# Side-chain swaps in a minibinder against an Alistipes helicase

The target is a DEAD/DEAH box helicase family protein from Alistipes.

Target sequence: MENRLPENCILDKGITGCGATRLAITNDRSTLIAAPTVNLIKNKMQEHPDLLGVYGDVSNQEITDYLKTHDRWKIMATYDAVPRVVDVAGAEIYSKAFLLVDEYHRLLFDYSFRHSAIAGLLKQAPRFASKTFLSATPIEQEFLLDELQGIPQVKIIWPSAEPMQVRL

Starting binder sequence: MTAEELRRKIEEADRELDEIVEEVEADEDGNYTPSQIEMVKFMVRNIKRFDRLMLRRVEEAEQ

Backbone model:
């Protein structure tokens, strides 16, 4: 029994997806959650008083002050704010924190419309030693290209722990 | 949105994604392990594949 999410994988949100985000917010590790919308962050802040939301006009000083007063910290940021959280927290964040990219399907679907907001996340997320991409929508079989249709549809999940492994 | 408008957005995004991969592969500042570079490339491939599927769907709907 684990109070931690599987690491270094794409996790199908399914029925348990709401529980996954709650687990990331409430468990014992410092955690950065990347989320697609401010409204999602605001809703979670109401439910979880120890969660710092980072979006729009939240200042670097507010982030710094929060980090100084919390040994175990929980930050939920919009996709475009992730690089700024990393800049404020410093490079040790990559080894010390868990990254959850919530609603990963939104990152895939929205890139062509919001690429400047998402490009930073694509460069930052792989650098975290412990990370999970949470998706609500599995890639359906009819979306596969012809050259891929002979390959069984598997969950795109690397085994937890390291090194990251791709199985095809 | 029309299929032609979507195609133009995808082509622009593809160029930026290729630039991201080039930057990460060059890794001038030493920020990435080989495994992390492969993760960036995997994510970029998934985005490009999804974009092409989305474009196909829009083109079919315009029939």
């Amino acid at each position: 029994m684990e109070n931690r999410l599987p690491e270094n994988c794409i996790l199908d949100k399914g029925i348990t997806g709401c529980g996954a985000t709650r687990l990331a917010i409430t468990n014992d590790r410092s955690t950065l959650i990347a989320a697609p919308t401010v409204n999602l962050i605001k809703n979670k802040m109401q439910e979880h008083p120890d969660l710092l939301g980072v979006y729009g006009d939240v200042s670097n000083q507010e982030i710094t002050d929060y980090l100084k007063t919390h040994d175990r910290w929980k930050i939920m940021a919009t996709y475009d704010a992730v690089p700024r959280v990393v800049d404020v927290a410093g490079a040790e964040i990559y080894s010390k924190a868990f990254l959850l990219v919530d609603e990963y399907h939104r990152l895939l679907f929205d890139y062509s419309f919001r690429h400047s907001a998402i490009a930073g996340l694509l460069k930052q997320a792989p650098r975290f030693a412990s990370k999970t991409f949470l998706s609500a929508t599995p890639i359906e079989q009819e979306f596969l290209l012809d050259e891929l249709q002979g390959i069984p549809q598997v969950k795109i999940i690397w085994p937890s722990a390291e090194p990251m492994q791709v199985r095809l | 949105m029309t299929a032609e408008e979507l195609r133009r957005k995808i082509e622009e995004a593809d160029r930026e994604l290729d630039e991201i991969v080039e930057e990460v592969e060059a890794d001038e500042d030493g920020n990435y392990t080989p495994s992390q570079i492969e993760m960036v490339k995997f994510m970029v491939r998934n985005i490009k594949r999804f974009d092409r599927l989305m474009l196909r769907r829009v083109e079919e709907a315009e029939q």

All structures and binding outcomes here are predictions, and none has been tested experimentally.

## M39V

Binder M39, in helix 2, rests against target P126, K131, F133 and W158. M39V has no appreciable predicted effect, and the starting design remains the running best. Valine keeps only P126 and W158, but new contacts elsewhere, including a salt bridge from binder R45 to target E147, may compensate.

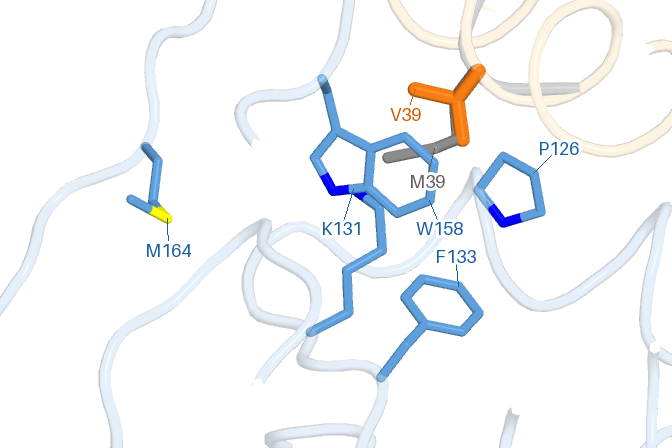
M39V, with the old side chain gray, the new one orange, and target P126, K131, F133 and W158 blue. Throughout, dashed lines are the polar contacts of just the one model drawn; some don't hold up in repeat predictions, and the text doesn't count them.

## N31D/V40F

The binder's loop residue N31 hydrogen-bonds to target R127, and its helix 2 residue V40 touches target P126. With N31D/V40F, predicted affinity holds, and neither swap is kept. Aspartate adds a salt bridge to R127 and phenylalanine reaches target L122, gains perhaps offset by lost packing at binder I20 and I47.

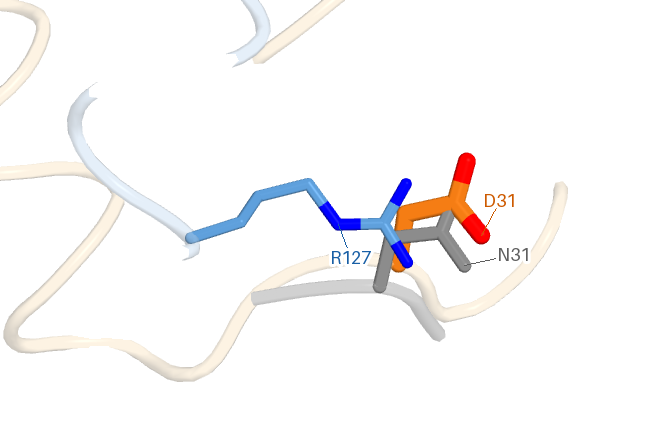
N31D beside target R127.

## K9Q/V24W

In binder helix 1, K9 lies against target F113, while V24 grazes target K123. Carrying K9Q/V24W, the modelled complex appears far less stable than the running best. The binder cannot be placed reliably, so no contacts explain the loss.

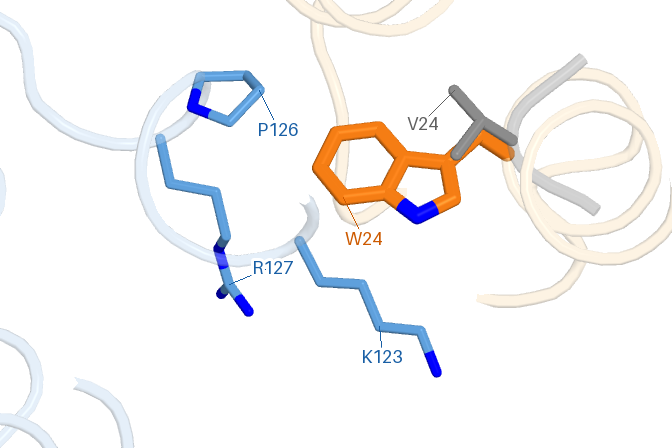
V24W with target K123, P126 and R127.

## E16D/I47T

Binder E16 hydrogen-bonds to target H115, and binder I47 sits among target L108, Y111 and L122. Computationally, the E16D/I47T variant binds much less favorably than the running best. No dependable binding orientation emerges. A polar threonine may suit that hydrophobic patch poorly, though the shorter acid could also be responsible.

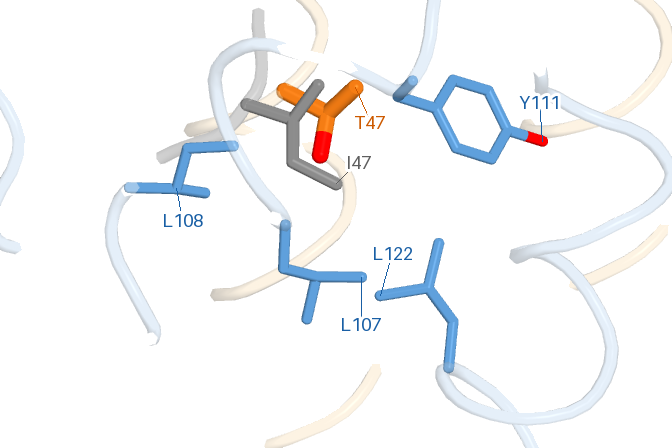
I47T with target L107, L108, Y111 and L122.

## N46Q

Binder N46, midway along helix 2, touches target L108. The binder with N46Q is a stronger predicted hit than the running best and replaces it. Glutamine keeps L108 and hydrogen-bonds to target Y104 as the binder shifts. Its extra length may allow better seating, since asparagine also bonds to Y104 in the M39V variant without a net gain.

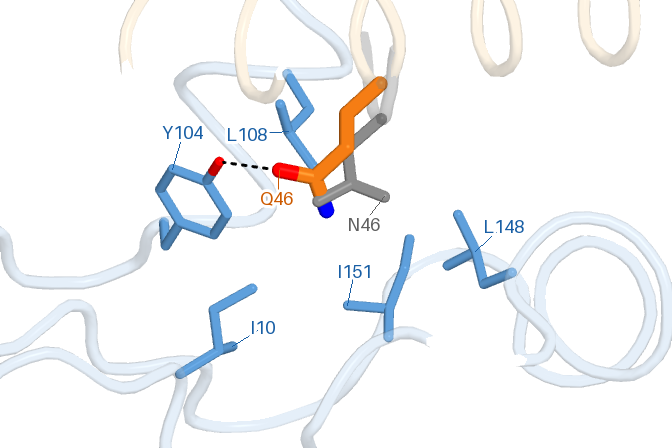
N46Q with target Y104, L108 and L148.

## A13S

Binder A13, in helix 1, contacts target Y111 and S112. A13S is predicted to be neutral for binding and is not retained. Serine hydrogen-bonds to target R114, and the binder shifts, its L6 and K9 meeting target Y111 while its M1 and K9 leave target F113. These changes may cancel out.

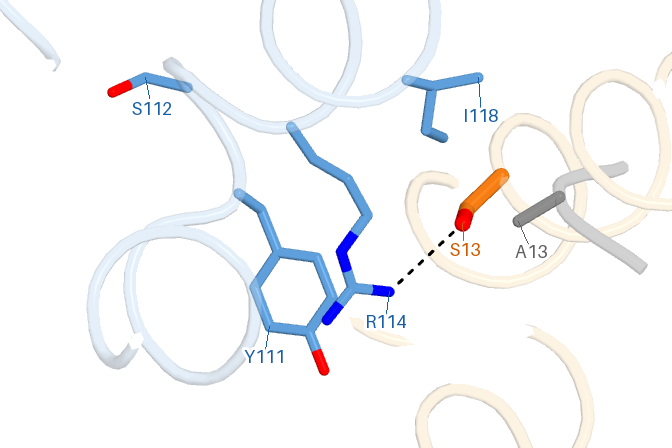
A13S with target Y111, S112 and R114.

## M39Q/F50A

Binder M39 now touches target P126 and F133, and binder F50 touches target L108 and L148. The prediction for M39Q/F50A is favorable, and both swaps join the running best. Glutamine keeps P126 and hydrogen-bonds to target K131, alanine meets target F109, and binder R45 forms a salt bridge with target E147. Removing the ring may let helix 2 settle better, but neither swap is tested alone.

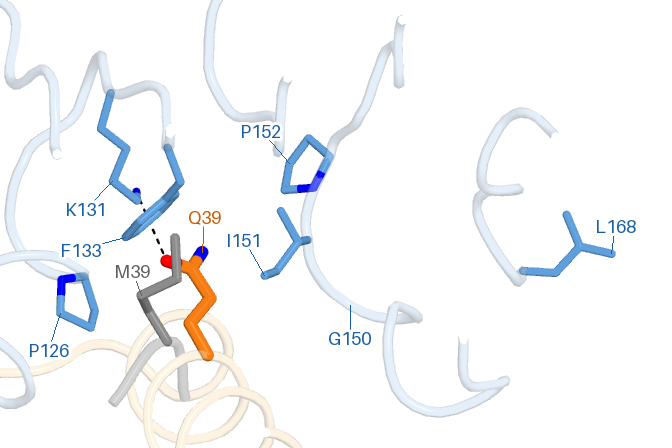
M39Q with target P126, K131 and F133.

## E16Q/Q36Y

Binder E16 hydrogen-bonds to target H115, and binder Q36, early in helix 2, leans on target P126. As a result of E16Q/Q36Y, predicted affinity decreases sharply. Both contacts persist and tyrosine adds target R127, so the contacts do not explain the drop. The lost charge or the added bulk could matter.

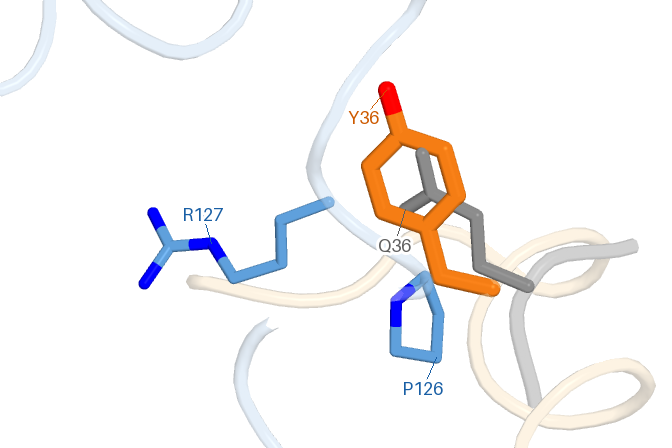
Q36Y with target P126 and R127.

## K9V/I20Q

On binder helix 1, K9 touches target F113, and I20 lies against target A119 and K123. Carrying K9V/I20Q, the computed complex appears much less stable than the running best. Glutamine meets target L122 and hydrogen-bonds to K123, but valine makes no lasting contact, and binder M1 and L6 also release F113. New polar contacts seemingly cannot repay the loosened packing.

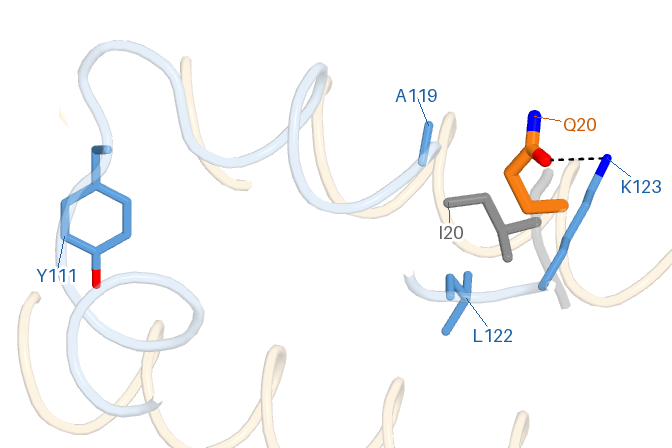
I20Q with target A119, L122 and K123.

## I20V/E23D

Binder I20 contacts target A119 and K123, and binder E23 forms a salt bridge with that lysine. Computationally, the I20V/E23D variant binds less favorably than the running best. Both shorter residues keep their partners, but binder Q46 loses its hydrogen bond to target Y104. Preserving contacts with less reach may disturb the fit elsewhere.

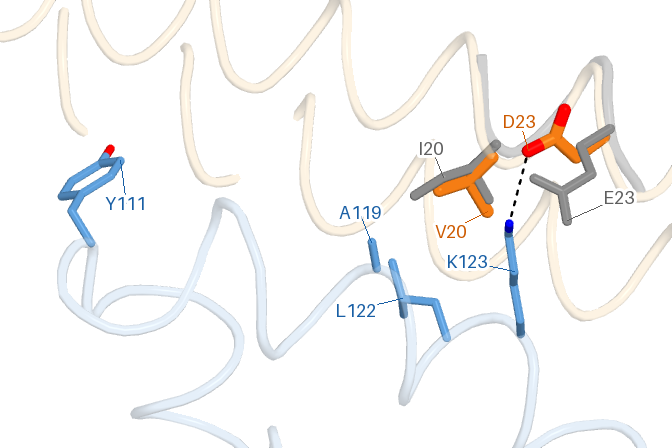
I20V/E23D with target A119, L122 and K123.

## V24M/A50L

Binder V24 only brushes target K123, while binder A50 rests on target F109. The binder with V24M/A50L is a far weaker predicted hit than the running best. Methionine skims target P126 and leucine adds target L108, but binder Q39, F42 and R45 lose contacts, including the salt bridge to target E147. Bulk at position 50 may pry helix 2 away.

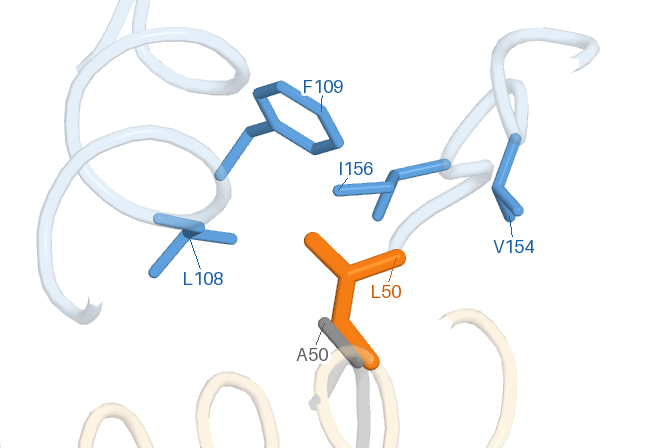
A50L with target L108 and F109, the old binder overlaid on the new pose.

## I20F/E23Q

Binder I20 sits against target A119 and K123, and binder E23 pairs with the lysine's charge. I20F/E23Q is predicted to be highly detrimental to binding. Phenylalanine touches target L122 and K123, while glutamine finds no stable partner. The missing salt bridge is a plausible cause, as is a poorly fitting ring.

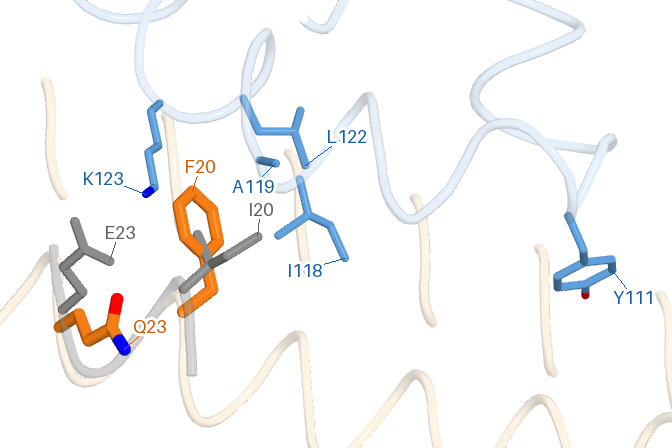
I20F/E23Q with target A119, L122 and K123.

## K9M/A13T

Binder K9 contacts target F113, and binder A13 contacts target Y111 and S112. The prediction for K9M/A13T is favorable, making this variant the running best. Methionine settles on Y111, joined by binder M1 and L6, and threonine hydrogen-bonds to target R114. Serine also bonds to R114 without benefit, so the hydrophobic cluster may matter more, although the swaps' effects cannot be separated.

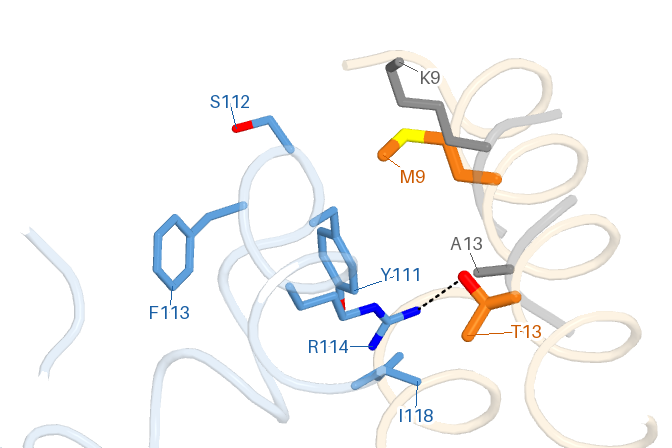
K9M/A13T with target Y111, F113 and R114.

## Q46D/A50F

Binder Q46 now touches target L108 and L145 and hydrogen-bonds to the target's F143 backbone, while binder A50 touches L108. As a result of Q46D/A50F, predicted affinity falls steeply. Aspartate holds no contact, phenylalanine meets target L108 and F109, and binder F42 leaves target L145 and L148. A short acid probably suits this nonpolar site poorly, and the restored ring may crowd it.

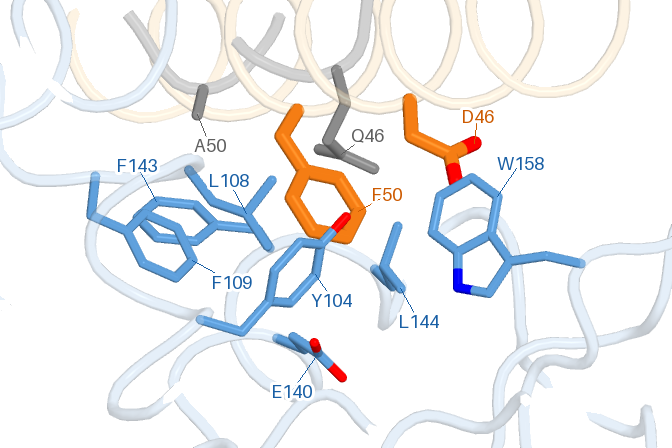
Q46D/A50F with target Y104, L108, F109 and F143.

## I20L

Binder I20 now lies against target L122 and K123. Carrying I20L, the modelled complex appears far less stable than the running best. Leucine adds target A119, but binder E16 and L17 lose target I118, and binder M1 loses target Y111. Because the two side chains match in size, isoleucine's shape likely helps seat helix 1.

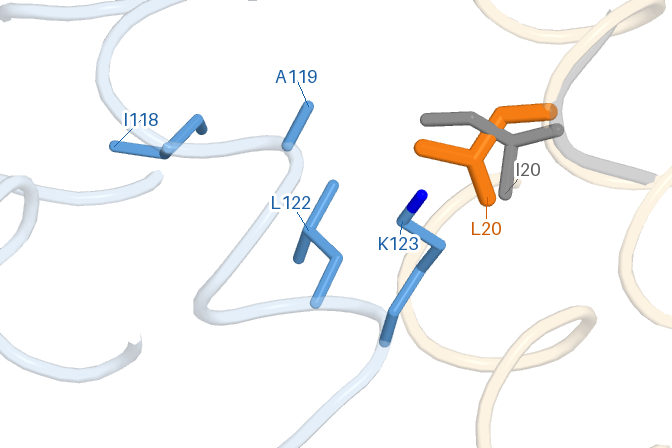
I20L with target I118, A119, L122 and K123.

## T13W

Binder T13 hydrogen-bonds to target R114. Computationally, the T13W variant binds less favorably than the running best. Tryptophan spreads across target Y111, R114 and I118 without that bond. Binder M1 loses Y111 and binder E16 loses I118, suggesting that the large ring displaces other contacts.

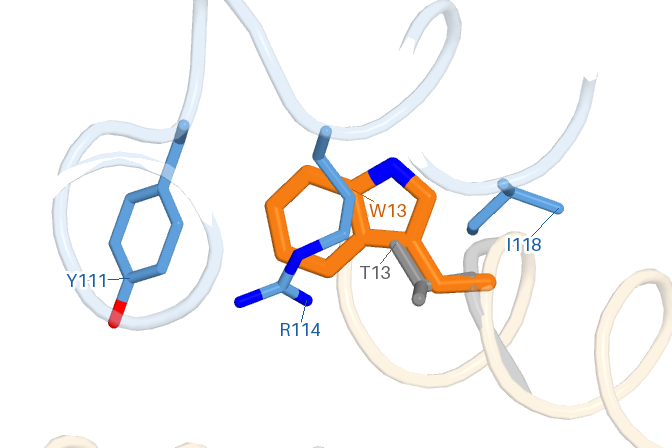
T13W with target Y111, R114 and I118.

## K9M/A13T/M39Q/N46Q/F50A

The best design overall carries these swaps and is predicted to bind far better than the starting design, with a confidently modelled interface.

Final binder sequence: MTAEELRRMIEETDRELDEIVEEVEADEDGNYTPSQIEQVKFMVRQIKRADRLMLRRVEEAEQ

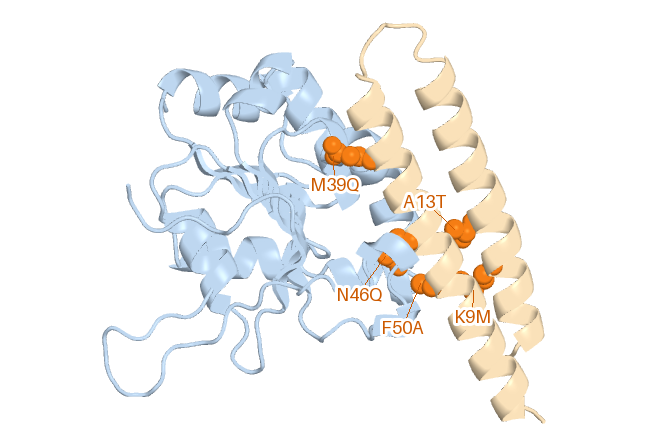
The final complex, with the target pale blue, the binder pale orange and the side chains that differ from the start as orange spheres.

Along binder helix 1, the predictions favor nonpolar residues at positions 6 and 9 against target Y111, a small residue at 13 near target R114, and isoleucine at 20 against target L122 and K123. They also favor keeping glutamates at 16 and 23 for target H115 and K123, though these are changed only in paired swaps. The binder's loop holds target R127 through N31 and Y32.

Along helix 2, the favored design has hydrophobic residues at 42, 43 and 47 against target leucines, glutamines at 39 and 46 for hydrogen bonds, and alanine at 50. Binder R45, R49 and R57 complement the target's acidic stretch from E140 to E147.

The predictions disfavor reshaping binder position 20 or placing tryptophan at 13. Paired swaps also argue, less directly, against bulk at 24 or 50, aspartate at 46 and threonine at 47. Extra contacts at one position appear to be worth little when they unsettle the rest of a helix.